Q: The target is a 4-phosphopantetheinyl transferase from Tetrasphaera, possibly a single domain of it.

Target sequence: MRIVVLGATPQGSGVALVRDALASPVARVTRLCPRCGSSRHGPVIATGVTPRHWVSVSHSPQATVVVLDTAGPVGVDIEPLDRADAAVLGQWTATEAALKATGRGLADDPDSVRLLEGDWAGDCLLEVPGPATPYRVRVTRVDVAGHAARVAQLIPALGAGRHTPRSG

Starting nanobody, numbered sequentially: QVQLVESGGGLVQAEGSLRLSCLVSGDDIGNFPGGWYRQAPGKQREFVARISSSGRTRYADSVRGRFTISKDNSKKTLYLQMGSLQPEDTAVYYCRLETTETYWGQGTQVTVSS

A: All structures and binding outcomes here are computed predictions, not experimental measurements.

Q: The first step is N31Y, in the binder's CDR1, where the asparagine only grazes the target's D82. How does it fare?

A: It underperforms the starting design in silico. The variant has no reliable placement on the target, and so faint an original contact does not explain why.

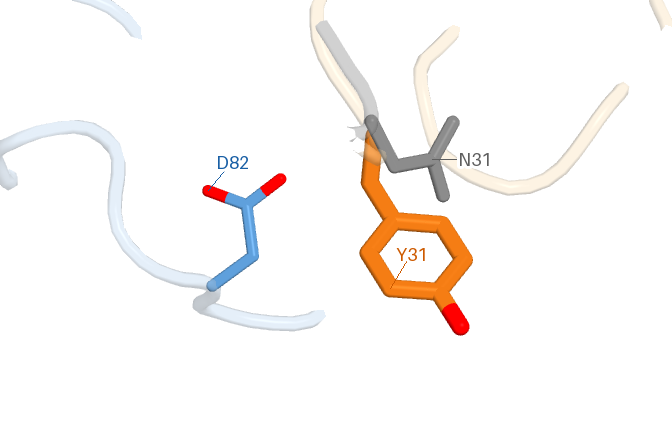
N31Y beside target D82, with the old side chain gray, the new one orange and target residues blue. Here and below, any dashes link polar atoms that lie close in one sampled model; the text counts only contacts that most of the models share.

Q: What about I51T with R58Y, in CDR2? I51 brushes target W92, while R58 forms a salt bridge with target E96 and rests against L99.

A: The pair falls far below the parent, the best design so far, and its binding mode is uncertain. Tyrosine cannot replace arginine's positive charge beside E96, a plausible cost, though I51T may also contribute.

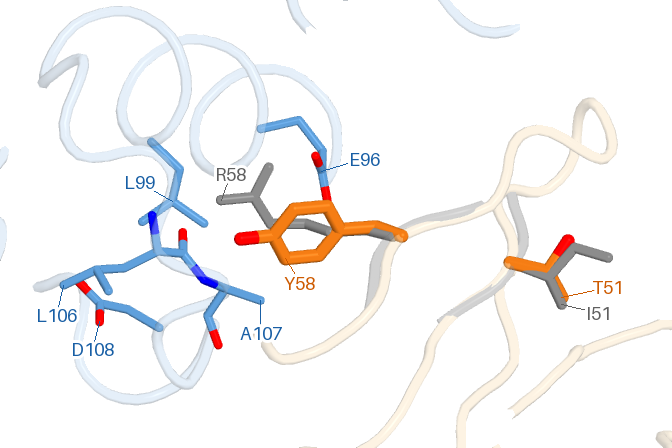
R58Y and I51T, overlaid on the earlier pose, near target E96, L99 and L106.

Q: In CDR1, I29 lightly touches target R83. What does I29F do?

A: It performs about level with the parent, which stays. The phenylalanine makes no lasting target contact, so its larger surface apparently goes unused.

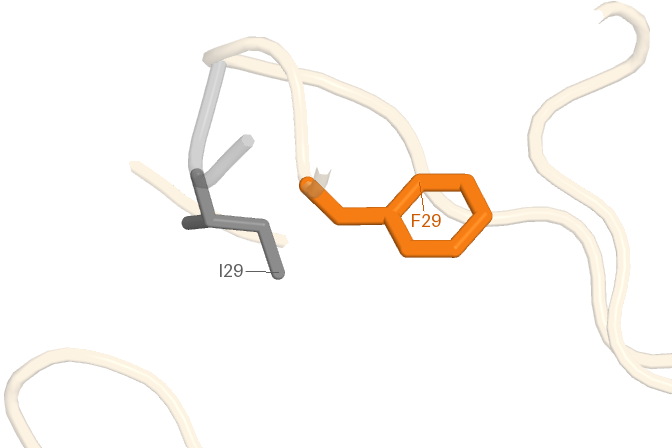
I29F, with no target residue close enough to draw.

Q: Next come P33V in CDR1 and T99I in CDR3. The proline lies against target L89 and W92, and the threonine grazes V88.

A: Together they underperform by a wide margin, with no trustworthy pose. Proline's compact, rigid ring may both shape the loop and fit this hydrophobic patch, but the two edits cannot be separated.

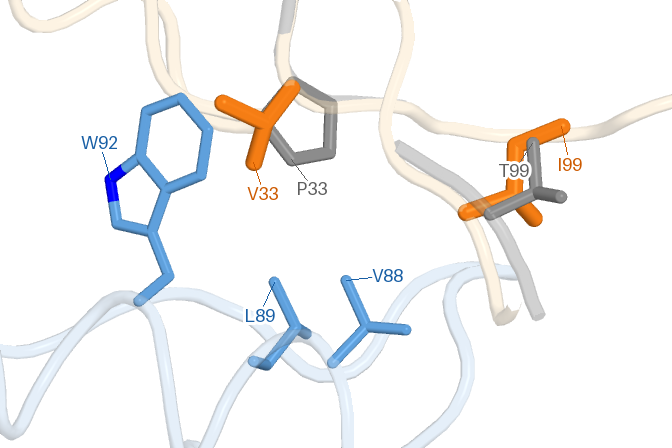
P33V and T99I, overlaid on the earlier pose, with target V88, L89 and W92.

Q: R50, in CDR2, leans on target W92 and P110 and pairs with E96. What happens with R50P?

A: The variant underperforms, and its placement is unresolved. Arginine offers a long stem for nonpolar contact and a charged tip for the glutamate. Proline lacks that reach and charge, and may also distort the strand.

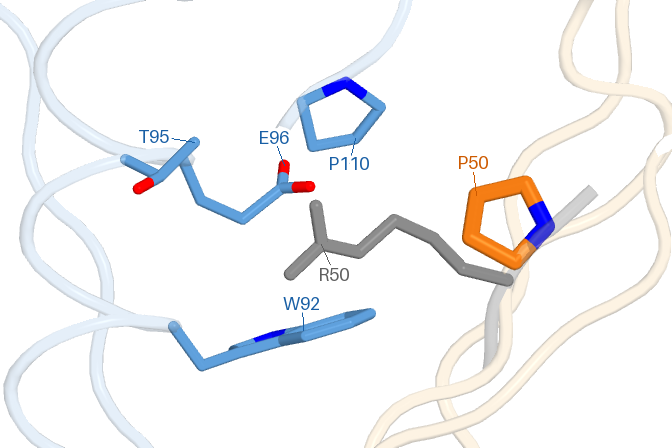
R50P with target W92, T95, E96 and P110.

Q: And D28G with R58D? D28, in CDR1, forms a salt bridge with target R83, and R58 contacts E96 and L99.

A: This step does far worse in silico and yields no dependable complex. Both salt bridges lose their binder partner, and the new aspartate would probably repel E96. Either edit could be responsible.

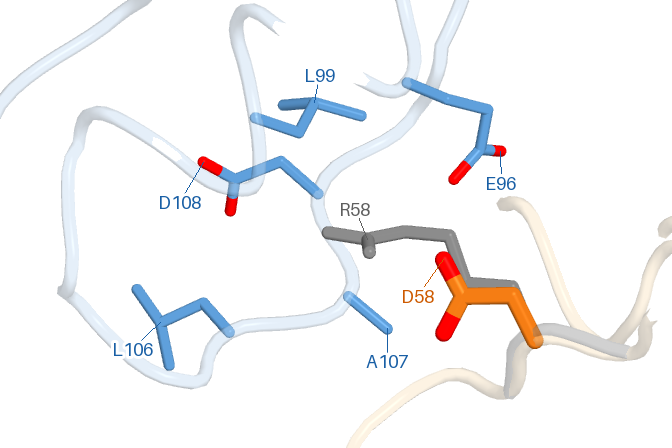
R58D, overlaid on the earlier pose, near target E96, L99 and D108.

Q: S53, in CDR2, hydrogen-bonds to target E79. How does S53K compare?

A: It underperforms the parent, leaving the pose in doubt. Although lysine complements the glutamate's charge, a short hydroxyl side chain probably suits this close approach better.

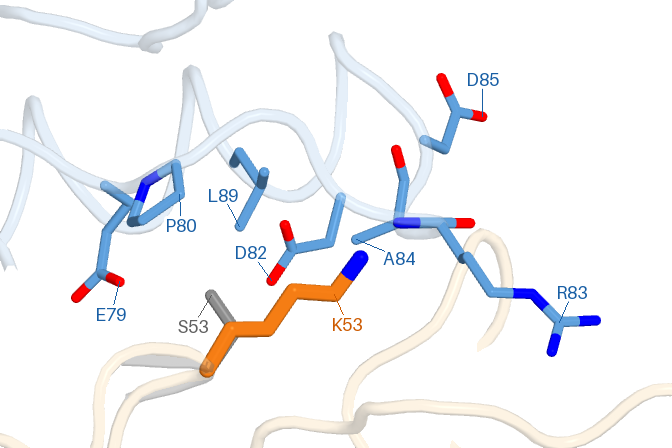
S53K, overlaid on the earlier pose, near target E79, P80 and D82.

Q: Now G30D in CDR1 joins E98V in CDR3. G30 just reaches target R83, and E98 sits against W92.

A: The parent outperforms this variant, which has no convincing pose. Replacing glycine may strain the loop, or valine may be too short to cover W92; the step cannot distinguish these.

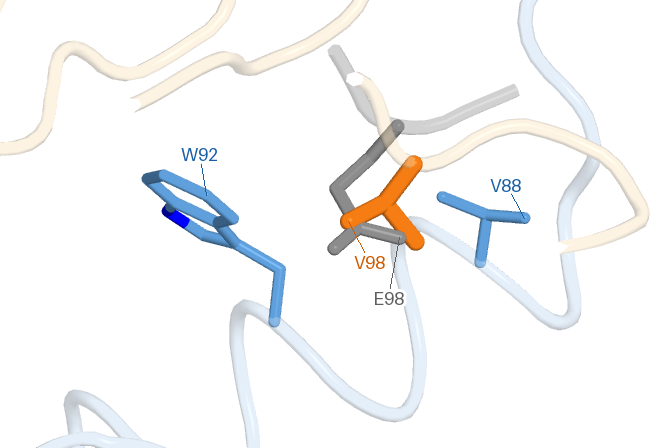
E98V beside target V88 and W92.

Q: What about N31Y with E98F? Again, N31 grazes target D82 and E98 meets W92.

A: This pair outperforms the parent by a wide margin and replaces it. Y31 lies along target D82, R83 and A84 and hydrogen-bonds to R83, while F98 contacts W92 and P110. Elsewhere, the binder's Y37 engages D109 and its R50 bonds to the backbone of D108, though R58 leaves L99. Since N31Y alone underperforms, E98F looks decisive, at least in this pairing. An aromatic ring probably suits the tryptophan and proline better than a charged carboxylate does.

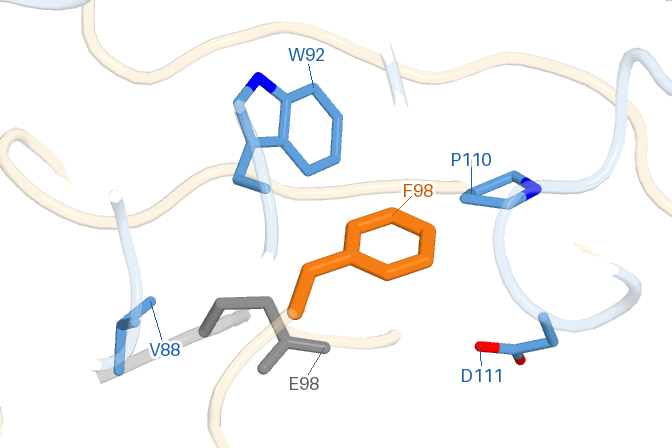
E98F with target V88, W92, P110 and D111.

Q: What does Y31G do, given the tyrosine's contacts with target D82, R83 and A84?

A: It roughly matches the parent, so Y31 stays. Glycine makes a backbone-to-backbone hydrogen bond with R83, and the binder's S54 loses touch with P80. The ring appears dispensable, which further points to F98 in the previous step.

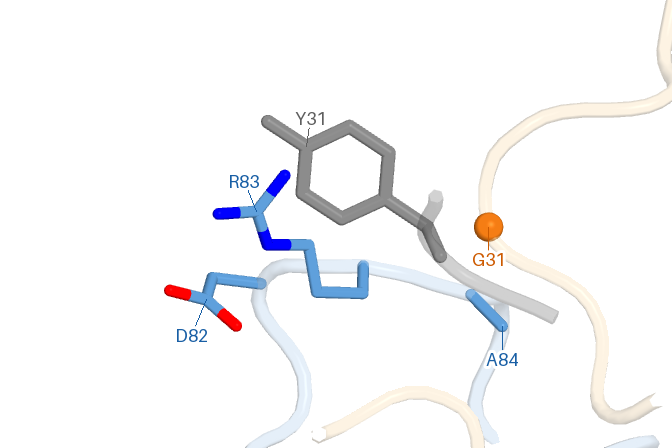
Y31G beside target D82, R83 and A84.

Q: Next, P33M accompanies S54R. P33 meets target L89 and W92. S54, in CDR2, hydrogen-bonds to E79 through backbone and side chain, and touches P80.

A: The result is far worse in silico, with no settled binding mode. Both edits put long, flexible side chains where compact ones sit close to the target, so crowding at either site is plausible.

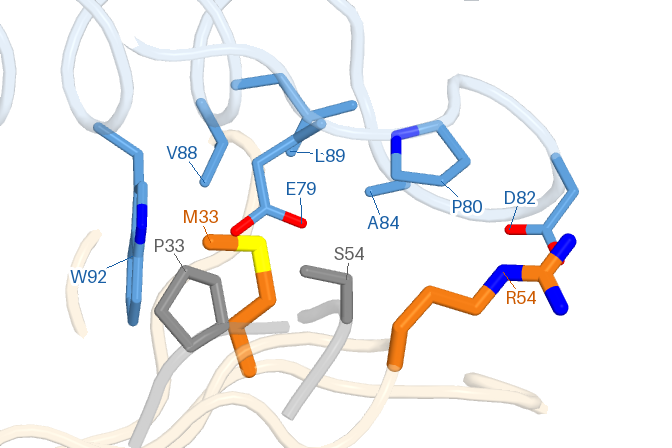
S54R and P33M near target E79, P80, L89 and W92.

Q: How about D28E with R56K? In the current parent, D28 has no stable target contact. R56, in CDR2, forms salt bridges with target D77 and E79 and bonds to the backbone of H59 and I78.

A: They strongly outperform the parent and are carried forward. E28 also lacks a stable contact. K56 keeps the backbone bonds and the E79 bridge, without the D77 bridge in this model, and the binder's T100 loses contact with V88. Lysine's smaller tip might fit this acidic site better, but the contacts do not explain the gain, and neither edit is isolated.

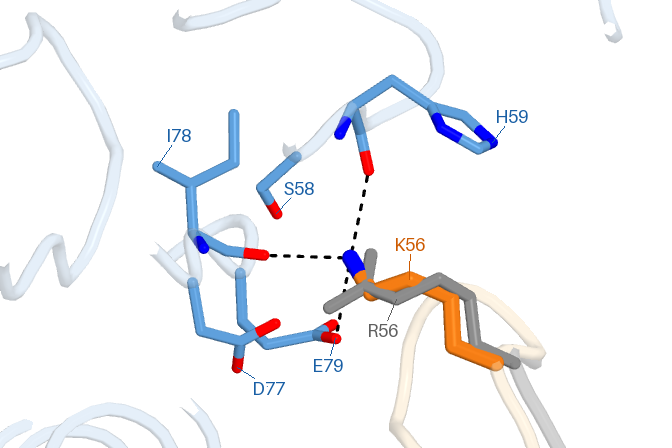
R56K among target S58, H59, D77, I78 and E79.

Q: Y31 now rests against target D82 and R83. What comes of Y31F?

A: Performance is essentially unchanged, and the parent stays. F31 touches only R83, while the binder's K56 gains a hydrogen bond to S58. The tyrosine's hydroxyl seems to matter little.

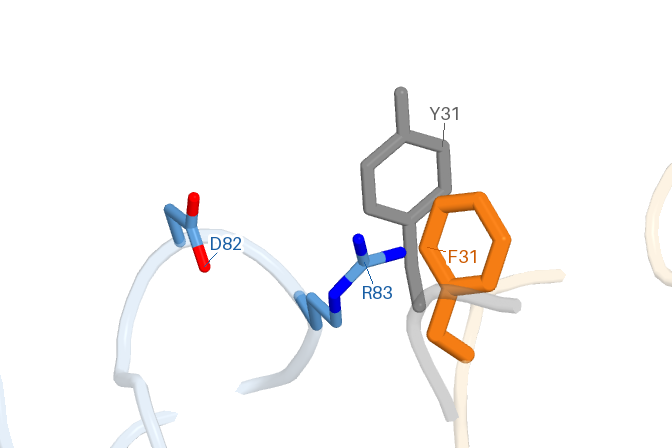
Y31F beside target D82 and R83.

Q: Consider S52Y with Y59S, in CDR2. S52 hydrogen-bonds to target E79 and touches W92, while Y59 has no persistent target contact.

A: The combination underperforms badly and cannot be placed reliably. Tyrosine may be too bulky for the space between E79 and W92, though losing Y59 could also unsettle the nanobody itself.

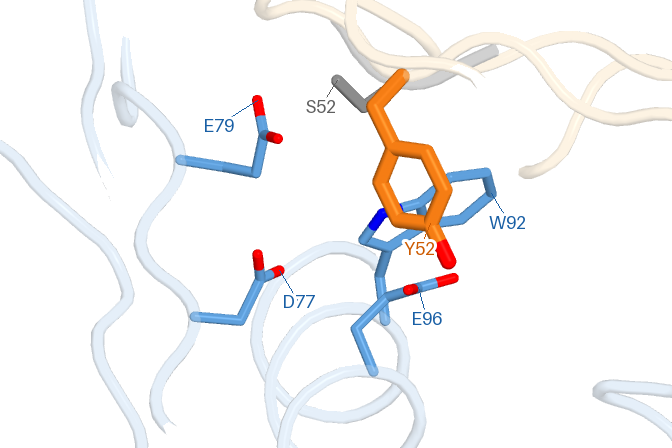
S52Y, overlaid on the earlier pose, with target D77, E79, W92 and E96.

Q: E101, in CDR3, makes no steady contact with the target. What does E101P do?

A: It outperforms the parent in silico and is kept. P101 makes no steady contact either, and the binder's Y37 loses a hydrogen bond to D111, so contacts do not account for the result. Proline may stiffen the loop, or shedding a negative charge may help against this acidic surface.

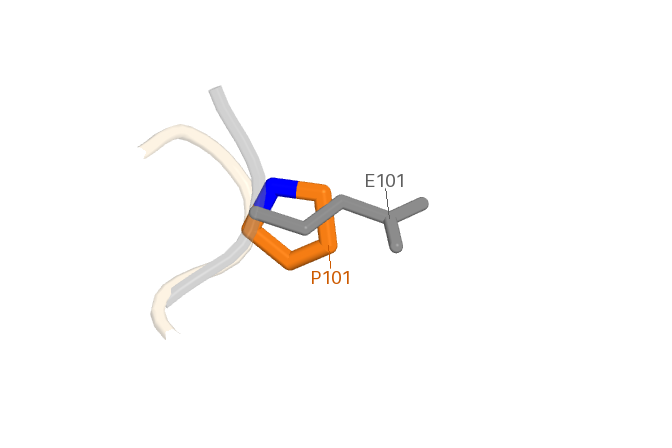
E101P, with the old binder overlaid on the new pose and no target residue close enough to draw.

Q: And S53T, where the serine hydrogen-bonds to target E79?

A: It comes out about even, so S53 stays. Threonine keeps the bond, suggesting that a small hydroxyl side chain is what counts and an extra methyl is tolerated.

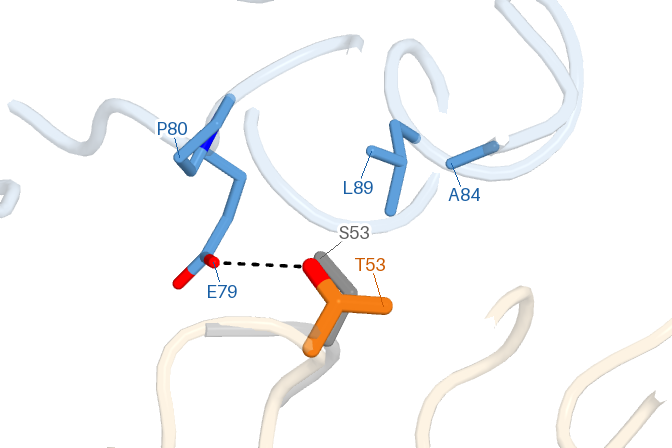
S53T with target E79, P80, A84 and L89.

Q: Which design is best overall?

A: The one carrying D28E, N31Y, R56K, E98F and E101P. It far outperforms the start in silico, and its interface is predicted with confidence.

Final sequence: QVQLVESGGGLVQAEGSLRLSCLVSGDEIGYFPGGWYRQAPGKQREFVARISSSGKTRYADSVRGRFTISKDNSKKTLYLQMGSLQPEDTAVYYCRLFTTPTYWGQGTQVTVSS

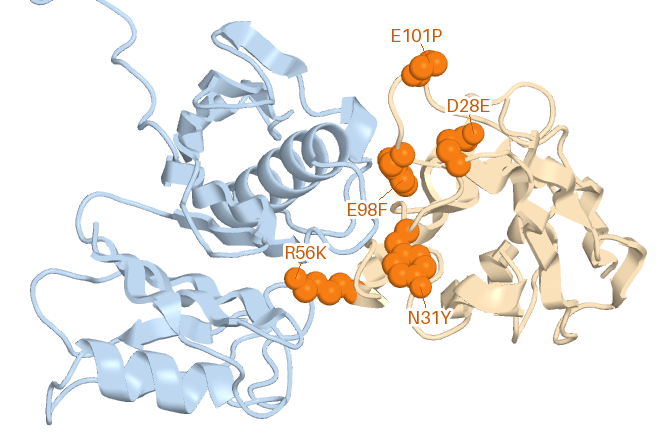
The final complex, with the target pale blue, the binder pale orange and side chains that differ from the start as orange spheres.

Q: What does this target want from a binder?

A: The predictions favor nonpolar cover for the target's L89, W92 and P110, supplied by the binder's P33, F98 and the stem of R50. Framework residues F47 and Y37 extend the interface onto the target's loop around D109.

They also favor positive side chains facing the target's acids: R50 and R58 at E96, R96 at D111, and K56 at E79 and, in the final model, D77. Small hydroxyl residues at binder positions 52 to 54 hydrogen-bond to E79. Position 31 is permissive once F98 is present, and proline is favored at 101 without steady target contact.

The changes to avoid are removing R50 and putting a long side chain at 53. Replacing P33 or R58, or enlarging S52 or S54, also looks unfavorable, though that evidence comes only from paired edits.